# Swapping residues in a nanobody against a thioredoxin domain

Our target was a thioredoxin domain-containing protein from Bacteroidota.

Target sequence: MSLKESLGKVTIVDFWASWCGPCRRENPNVVALYKELHSKGLNIIGVSLDEDANKWKEAIAKDKLTWNQVSNLKGWQEPIAAQYKVDAIPATFILDASGKVVARDLRGAELRAKIIELLAK

Starting nanobody, numbered sequentially along the chain: QWQLVESGGGLVQAGGSLRLSCTASGFTSRISENGWYRQTAGNEREWVAFIDEEGDTSYADSVKGRFTISRDNAKNTVYLQMNSLKPEDTAVYYCAAAGLERGRLRAYWGQGTPVTVSS

Folding the sequences together gives this model.
Amino acid sequence: MSLKESLGKVTIVDFWASWCGPCRRENPNVVALYKELHSKGLNIIGVSLDEDANKWKEAIAKDKLTWNQVSNLKGWQEPIAAQYKVDAIPATFILDASGKVVARDLRGAELRAKIIELLAK
Amino acid sequence: QWQLVESGGGLVQAGGSLRLSCTASGFTSRISENGWYRQTAGNEREWVAFIDEEGDTSYADSVKGRFTISRDNAKNTVYLQMNSLKPEDTAVYYCAAAGLERGRLRAYWGQGTPVTVSS
């Protein structure tokens, strides 16, 4: 599935890994955001820097990450992470409908407010 | 400044063993995850093994049963025991660590240590 095929009106690209404690702690907030705003045009794409497919899939299930999940299972050598110049996780990118990055690394209330703002356009 | 220094690489005959070490220095916080990667000429760096914060290990299929990753937290050192080496294991081996920085895990890389396995 290509990025273009996964775009919503607003898209979050979320870089994470099963072994990343800060990522796991943020996941419930991302789940709540998706649950609230997916029907309003929010898509999320999870890009994992996992190395082990079983640990990756187990974490998806445990944290209830129901949106599209991708990984080349290359750890820090993940090509998508290289494309976005990601060298630390969690990292989030907010894309508009054309796929242009319009914000990055917002969290909590700031993230939610920005998504709502963009969805209203 | 975070610094990772690998050692233990060298020339070894097929079937032999090497033990790589990666020592972290300059850290003020605990390393959350360690891994070994390797790069053969003309190819992308590939994952070999990792050990997470809880001590759980994982290995690439090509090295399972032959390589063992371990960690000594008191020494801030990670090891890769490489047994039953094959010519295909010839590569530059890189240590990687994930360290907590401003609420995020950031990747740190060593300089690499060459391993040559002769037939």

Nothing was tested at the bench; all structures and effects on binding were a model's predictions.

## F50→L + L105→M

We began with two hydrophobic binder residues: F50 rested on target W19 and E51, and L105 on target W19, C20 and P22. This candidate was expected to be a weaker binder than the start, our first baseline. L50 only grazed its partners and M105 lost W19, so poorer coverage of that tryptophan may have mattered.

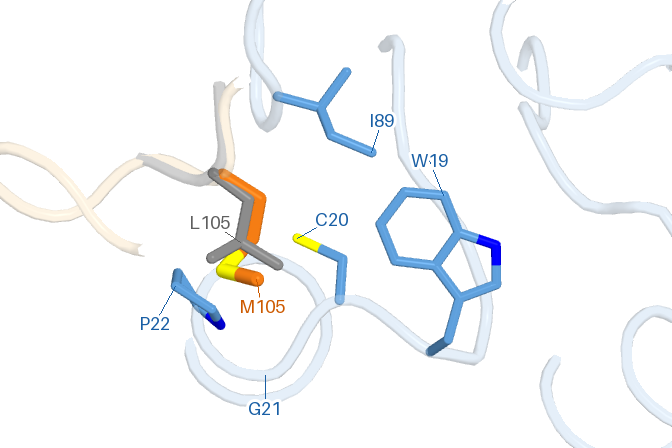
L105→M near target W19, C20 and P22, with the old side chain gray, the new orange and target residues blue. Here and below, any dashes link polar atoms that lie close in one sampled model; the description keeps to bonds found in a majority of the models.

## E33→A + G103→A

In CDR1, E33 lay against target W19, near the like-charged E51; in CDR3, G103 skimmed target P22 and P90. The pair gave a predicted gain and became the baseline. Both alanines made only faint contact, while binder T57 and S58 gained hydrogen bonds to target K55. Those bonds or reduced repulsion may have helped in this setting, but neither swap was isolated.

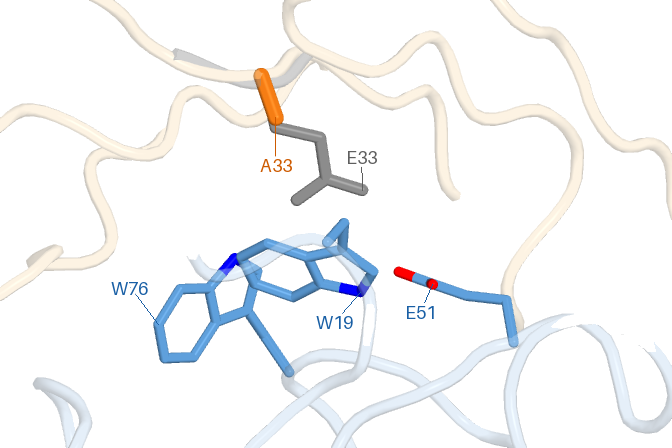
E33→A beside target W19, E51 and W76.

## R104→Y + A107→D

Further along CDR3, binder R104 hydrogen-bonded to the backbone of target A88 and P90, while A107 touched target W76 and bonded to D87's backbone. The predicted loss was large. The candidate could not be placed reliably, so repulsion between the new aspartate and target D87 remained a guess.

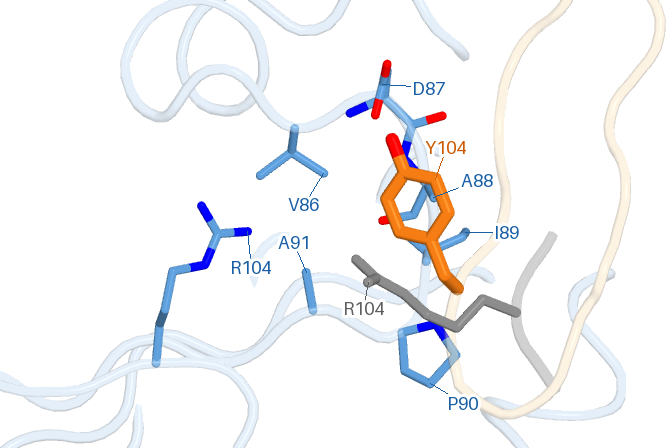
R104→Y, overlaid on the baseline pose, near target A88, I89 and P90.

## L105→I + R106→S

L105 covered target W19, C20 and P22, and its neighbor R106 formed a salt bridge with target D87. Swapping both was computed to be unfavorable. Isoleucine kept leucine's contacts, but serine hardly reached the target, making the missing bridge a likely cause.

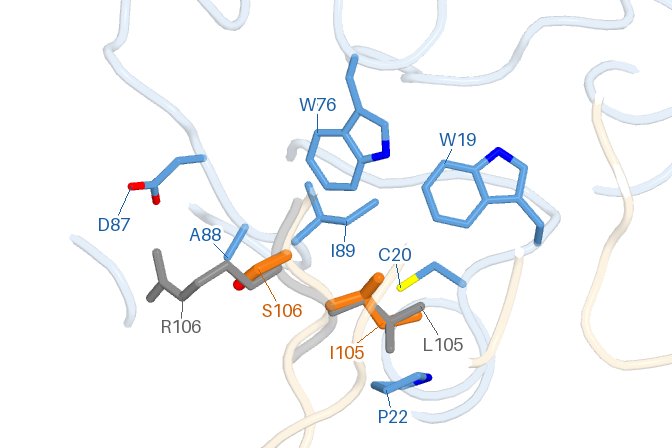
L105→I + R106→S with target W19, P22 and D87.

## S58→P + R104→E

In CDR2, S58 hydrogen-bonded to target D52 and K55, while binder R104 held the target backbone at A88 and P90. Predicted binding was essentially unchanged, and the baseline stayed. P58 leaned on target D52 and E104 on target A88, without those bonds. A new salt bridge from binder D56 to target K55 may have compensated.

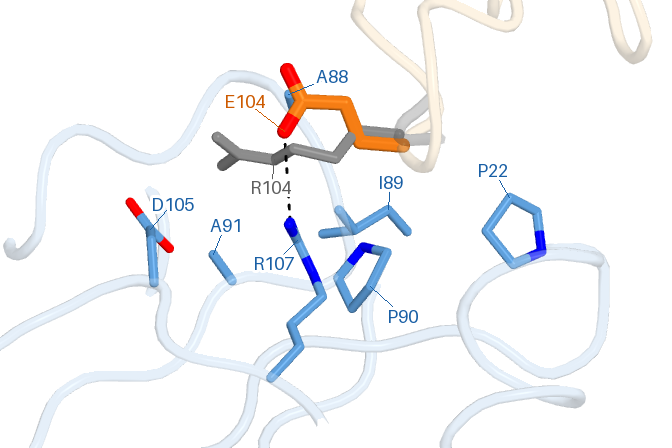
R104→E near target A88, I89 and P90.

## T57→I + L105→E

T57's backbone bonded to target K55, and L105 sat on the target patch around W19. These swaps were expected to hurt. I57 lost steady contact, and binder S58 also let go of K55. E105 kept leucine's partners, but probably paid for holding a charge against a nonpolar surface.

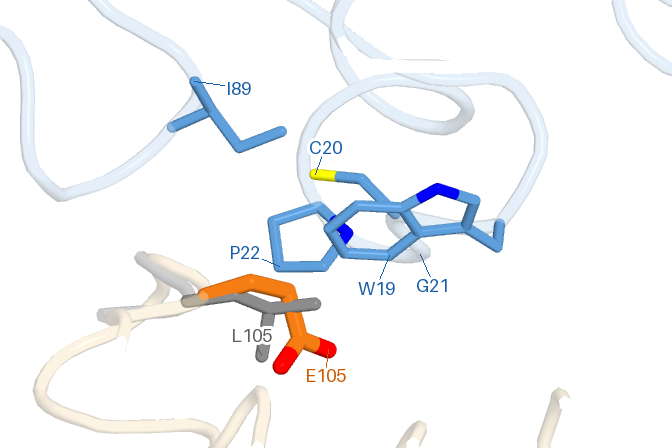
L105→E against target W19, C20 and P22.

## R104→W + R106→K

Here both binder arginines changed: R104, which bonded to the target backbone, and R106, which paired with target D87. A much weaker binder was expected. Both replacements touched target A88, but the hydrogen bonds and salt bridge were gone. Lysine's charge apparently could not stand in for arginine's reach and forked tip.

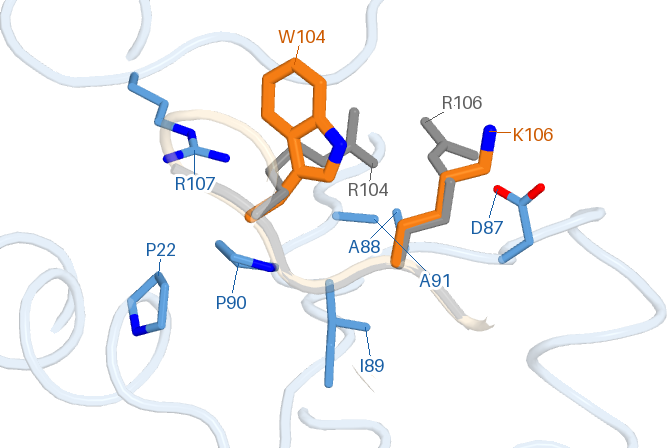
R104→W + R106→K beside target D87, A88 and P90.

## D52→N + L105→G

The binder's D52 only brushed target W19, whereas L105 nestled against it and shared a backbone hydrogen bond with target I89. This combination was computed to be strongly unfavorable. No dependable bound arrangement emerged, though glycine plausibly emptied the hydrophobic patch and loosened the loop.

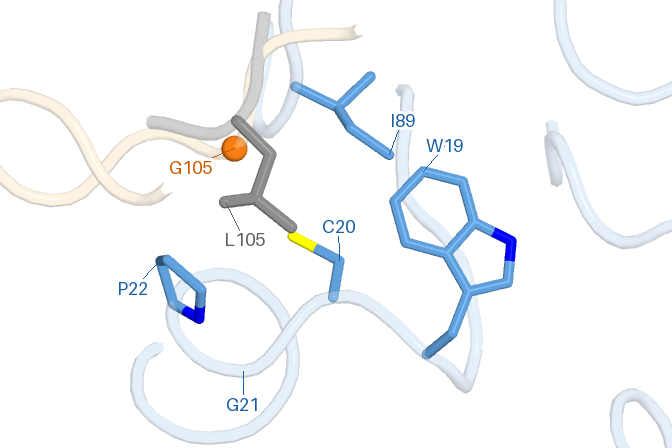
L105→G near target W19, P22 and I89.

## A98→Q + R106→F

In CDR3, A98 lightly touched target W19 and W76, and R106 bridged to target D87. The result was a large predicted loss. Q98 met both tryptophans and hydrogen-bonded to W76, yet F106 could not form the bridge, and binder A107 lost its backbone bond to D87. Losing hold of that aspartate seemed to outweigh the added contacts.

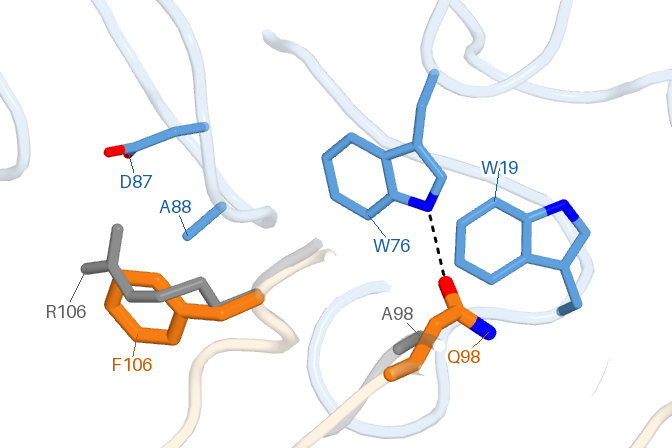
A98→Q + R106→F among target W19, W76, D87 and A88.

## D52→Y + A103→G

Binder D52 scarcely reached target W19, and A103 grazed target P22, P90 and R107. This candidate was expected to be a stronger binder, and it became the baseline. Y52 lay against target W19 and K55 and hydrogen-bonded to E51, while framework W47 gained contacts with target L73 and K74. G103 still touched little. Trading a carboxylate for a ring with a hydroxyl plausibly suited this aromatic, acidic spot, although the swaps were not separated.

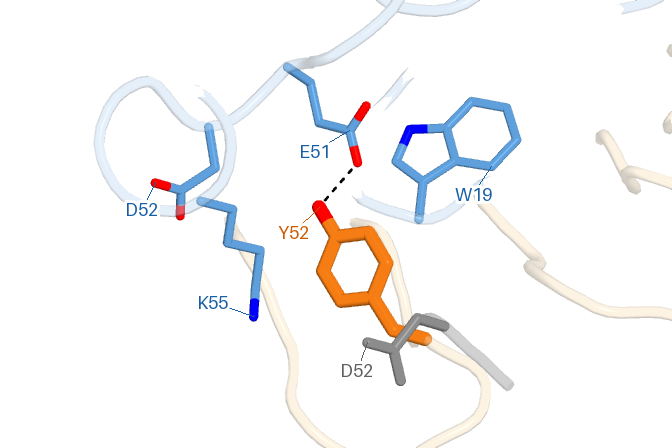
Binder D52→Y with target W19, E51, D52 and K55.

## R30→P + L105→A

R30 in CDR1 had no lasting partner, while L105 covered target W19, C20 and P22. The swaps were expected to hurt badly. P30 stayed clear of the target, and A105 kept only the backbone bond to target I89. A methyl group was probably too small for the patch.

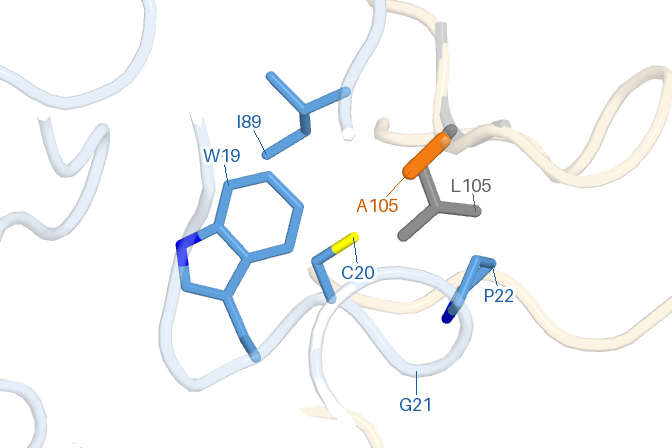
L105→A facing target W19, C20, P22 and I89.

## S32→P + A33→E

Still in CDR1, S32 made no stable contact and A33 rested on target W19. Together these swaps were computed to be favorable, and both were carried forward. P32 brushed W19, while the restored E33 touched target W19 and E51 and hydrogen-bonded to W76, despite E51's charge. Why, when an earlier predicted gain had come with removing this glutamate? Perhaps P32 or Y52 now positioned it better, since the starting E33 had lacked that bond.

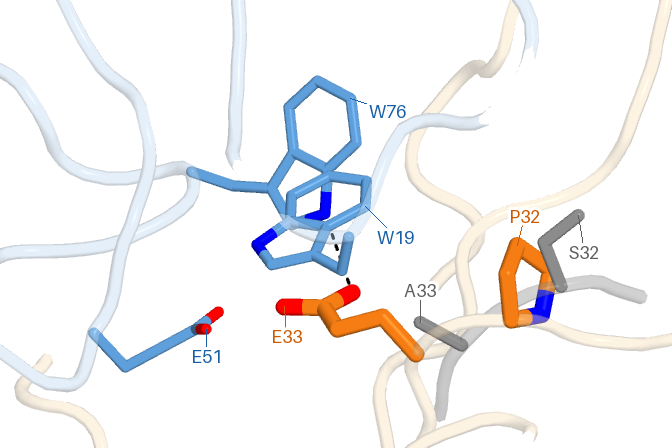
S32→P + A33→E near target W19, E51 and W76.

## E33→N + S58→E

E33 hydrogen-bonded to target W76, and S58 to target D52. A predicted loss followed. N33 bonded to target E51 instead of W76, and E58 brought a negative charge up to target D52. Either the missing bond or the new repulsion could have been responsible.

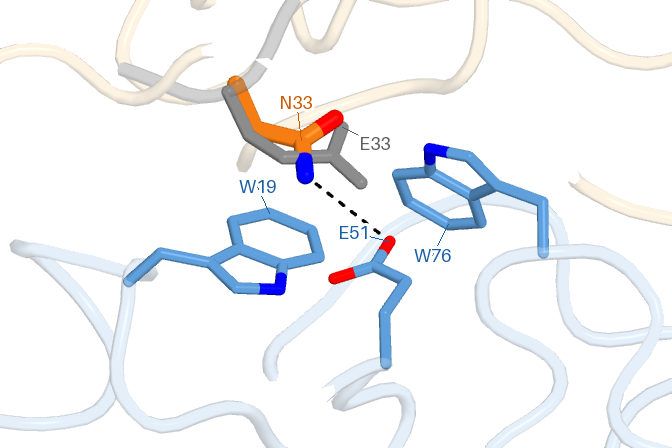
E33→N beside target W19, E51 and W76.

## Y52→D + R106→H

Y52 engaged target W19, E51 and K55, and R106 paired with target D87. This candidate was expected to be a far weaker binder. The aspartate merely skimmed target K55, histidine retained only target A88, and binder E33 lost its bond to W76. Weakening two regions at once likely explained the size of the drop.

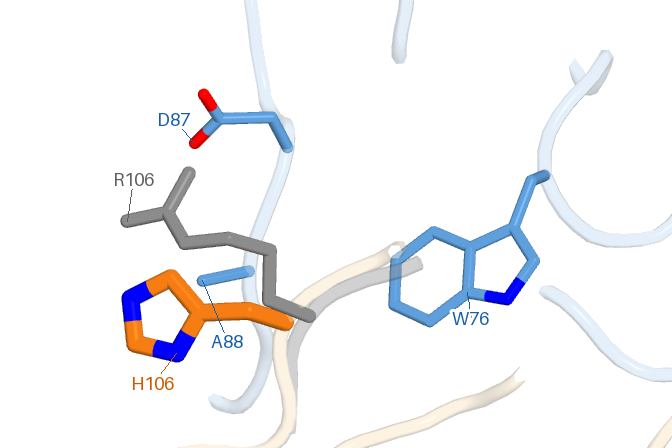
R106→H with target W76, D87 and A88.

## L100→F + G103→S

In CDR3, L100 and G103 both grazed target P22. The pair was computed to be about neutral and was not kept. F100 settled on P22 and S103 hydrogen-bonded to target R107, while binder R106 lost some packing against D87. The contacts did not clearly explain the tie.

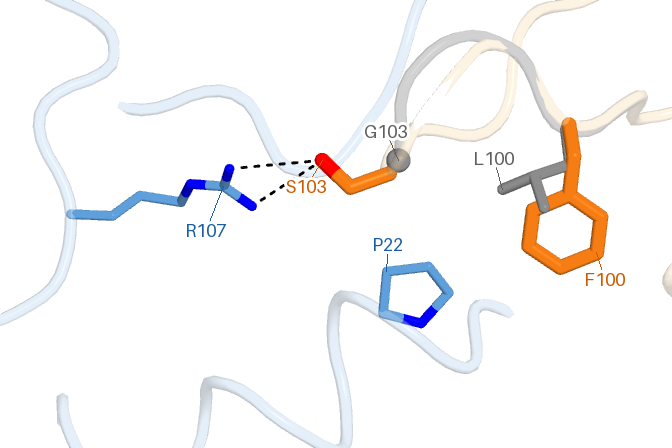
L100→F + G103→S near target P22 and R107.

## F50→E + Y52→F

Both CDR2 rings met target E51, F50 by packing and Y52 through a hydrogen bond. We saw a steep predicted loss. F52 kept target W19 and K55 but had no hydroxyl for the bond, and E50 set acid against acid. Both changes probably made the binder a poorer partner for E51.

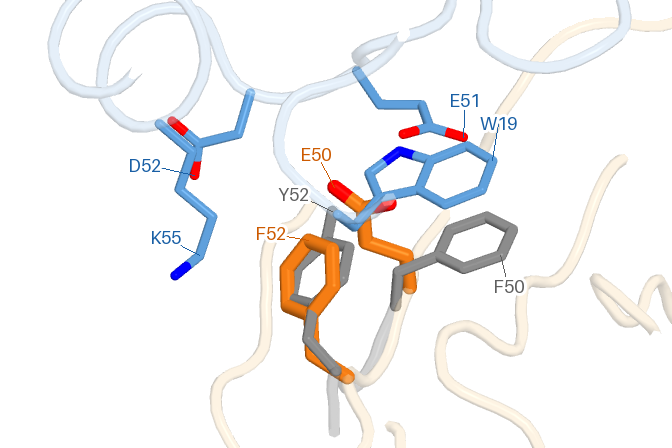
F50→E + Y52→F among target W19, E51 and K55.

## F50→Y + A107→R

F50 lay on target E51, and A107 on target W76. Enlarging both was computed to be highly unfavorable. Yet Y50 gained a hydrogen bond to E51, and the new arginine contacted target W76 and D87. The contacts offered no clear explanation, though lost packing at binder E33, S58 and R106 suggested crowding.

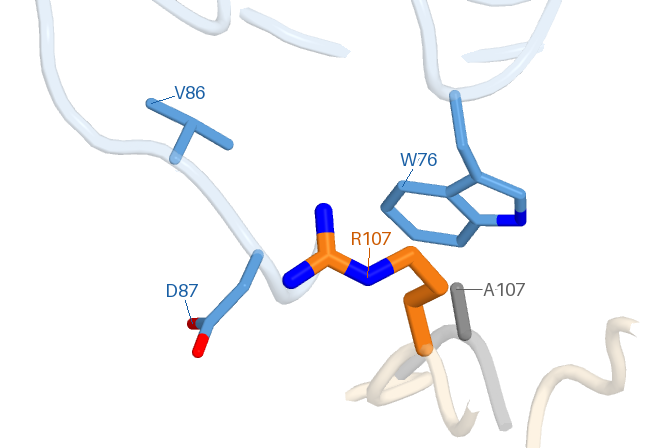
A107→R beside target W76, V86 and D87.

## E33→W + L105→Q

E33 bonded to target W76, and L105 occupied the target's hydrophobic patch. These swaps were expected to hurt considerably. W33 touched target W19 and W76 without the bond, while binder Y52 and W109 lost their respective packing on those rings. Q105 kept leucine's contacts. Bulk at 33 may have displaced neighbors, and a polar amide probably suited the patch poorly.

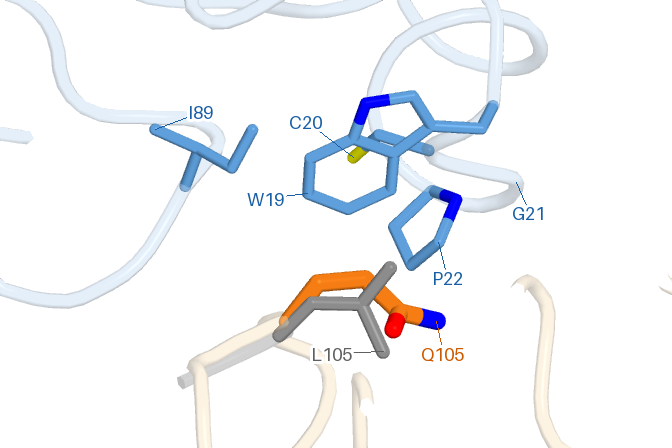
L105→Q against target W19, C20 and P22.

## What the predictions favored

The best design was the baseline reached with S32→P + A33→E. Because positions 33 and 103 had reverted, it differed from the start only by S32→P + D52→Y, yet it was expected to be a much stronger binder, with a confidently modelled interface.

Final sequence: QWQLVESGGGLVQAGGSLRLSCTASGFTSRIPENGWYRQTAGNEREWVAFIYEEGDTSYADSVKGRFTISRDNAKNTVYLQMNSLKPEDTAVYYCAAAGLERGRLRAYWGQGTPVTVSS

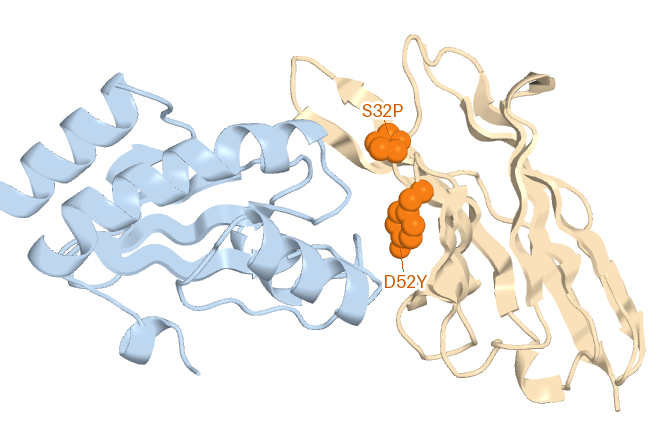
The final complex, with the target pale blue, the binder pale orange and the side chains of S32→P + D52→Y as orange spheres.

So what did this target want? In CDR3, the predictions favored leucine at 105 on target W19, C20 and P22, arginine at 106 for target D87, and a small alanine at 107 against target W76. Arginine at 104 bonded to the target backbone but seemed negotiable, since one candidate with glutamate there held level.

In CDR2, they favored phenylalanine at 50 beside target E51 and tyrosine at 52, offering a ring to target W19 and K55 and a hydroxyl to E51. In CDR1, they favored proline at 32 together with a glutamate at 33 that bonded to target W76. Framework Y37, E44, R45, W47 and W109 held the target loop from L73 to Q77, but were never varied.

With the caution that every swap came paired, the predictions argued against small or polar residues at 105, any break in the bridge from 106, acids at 50 or 58, and extra bulk at 33 or 107, even when a swap added contacts.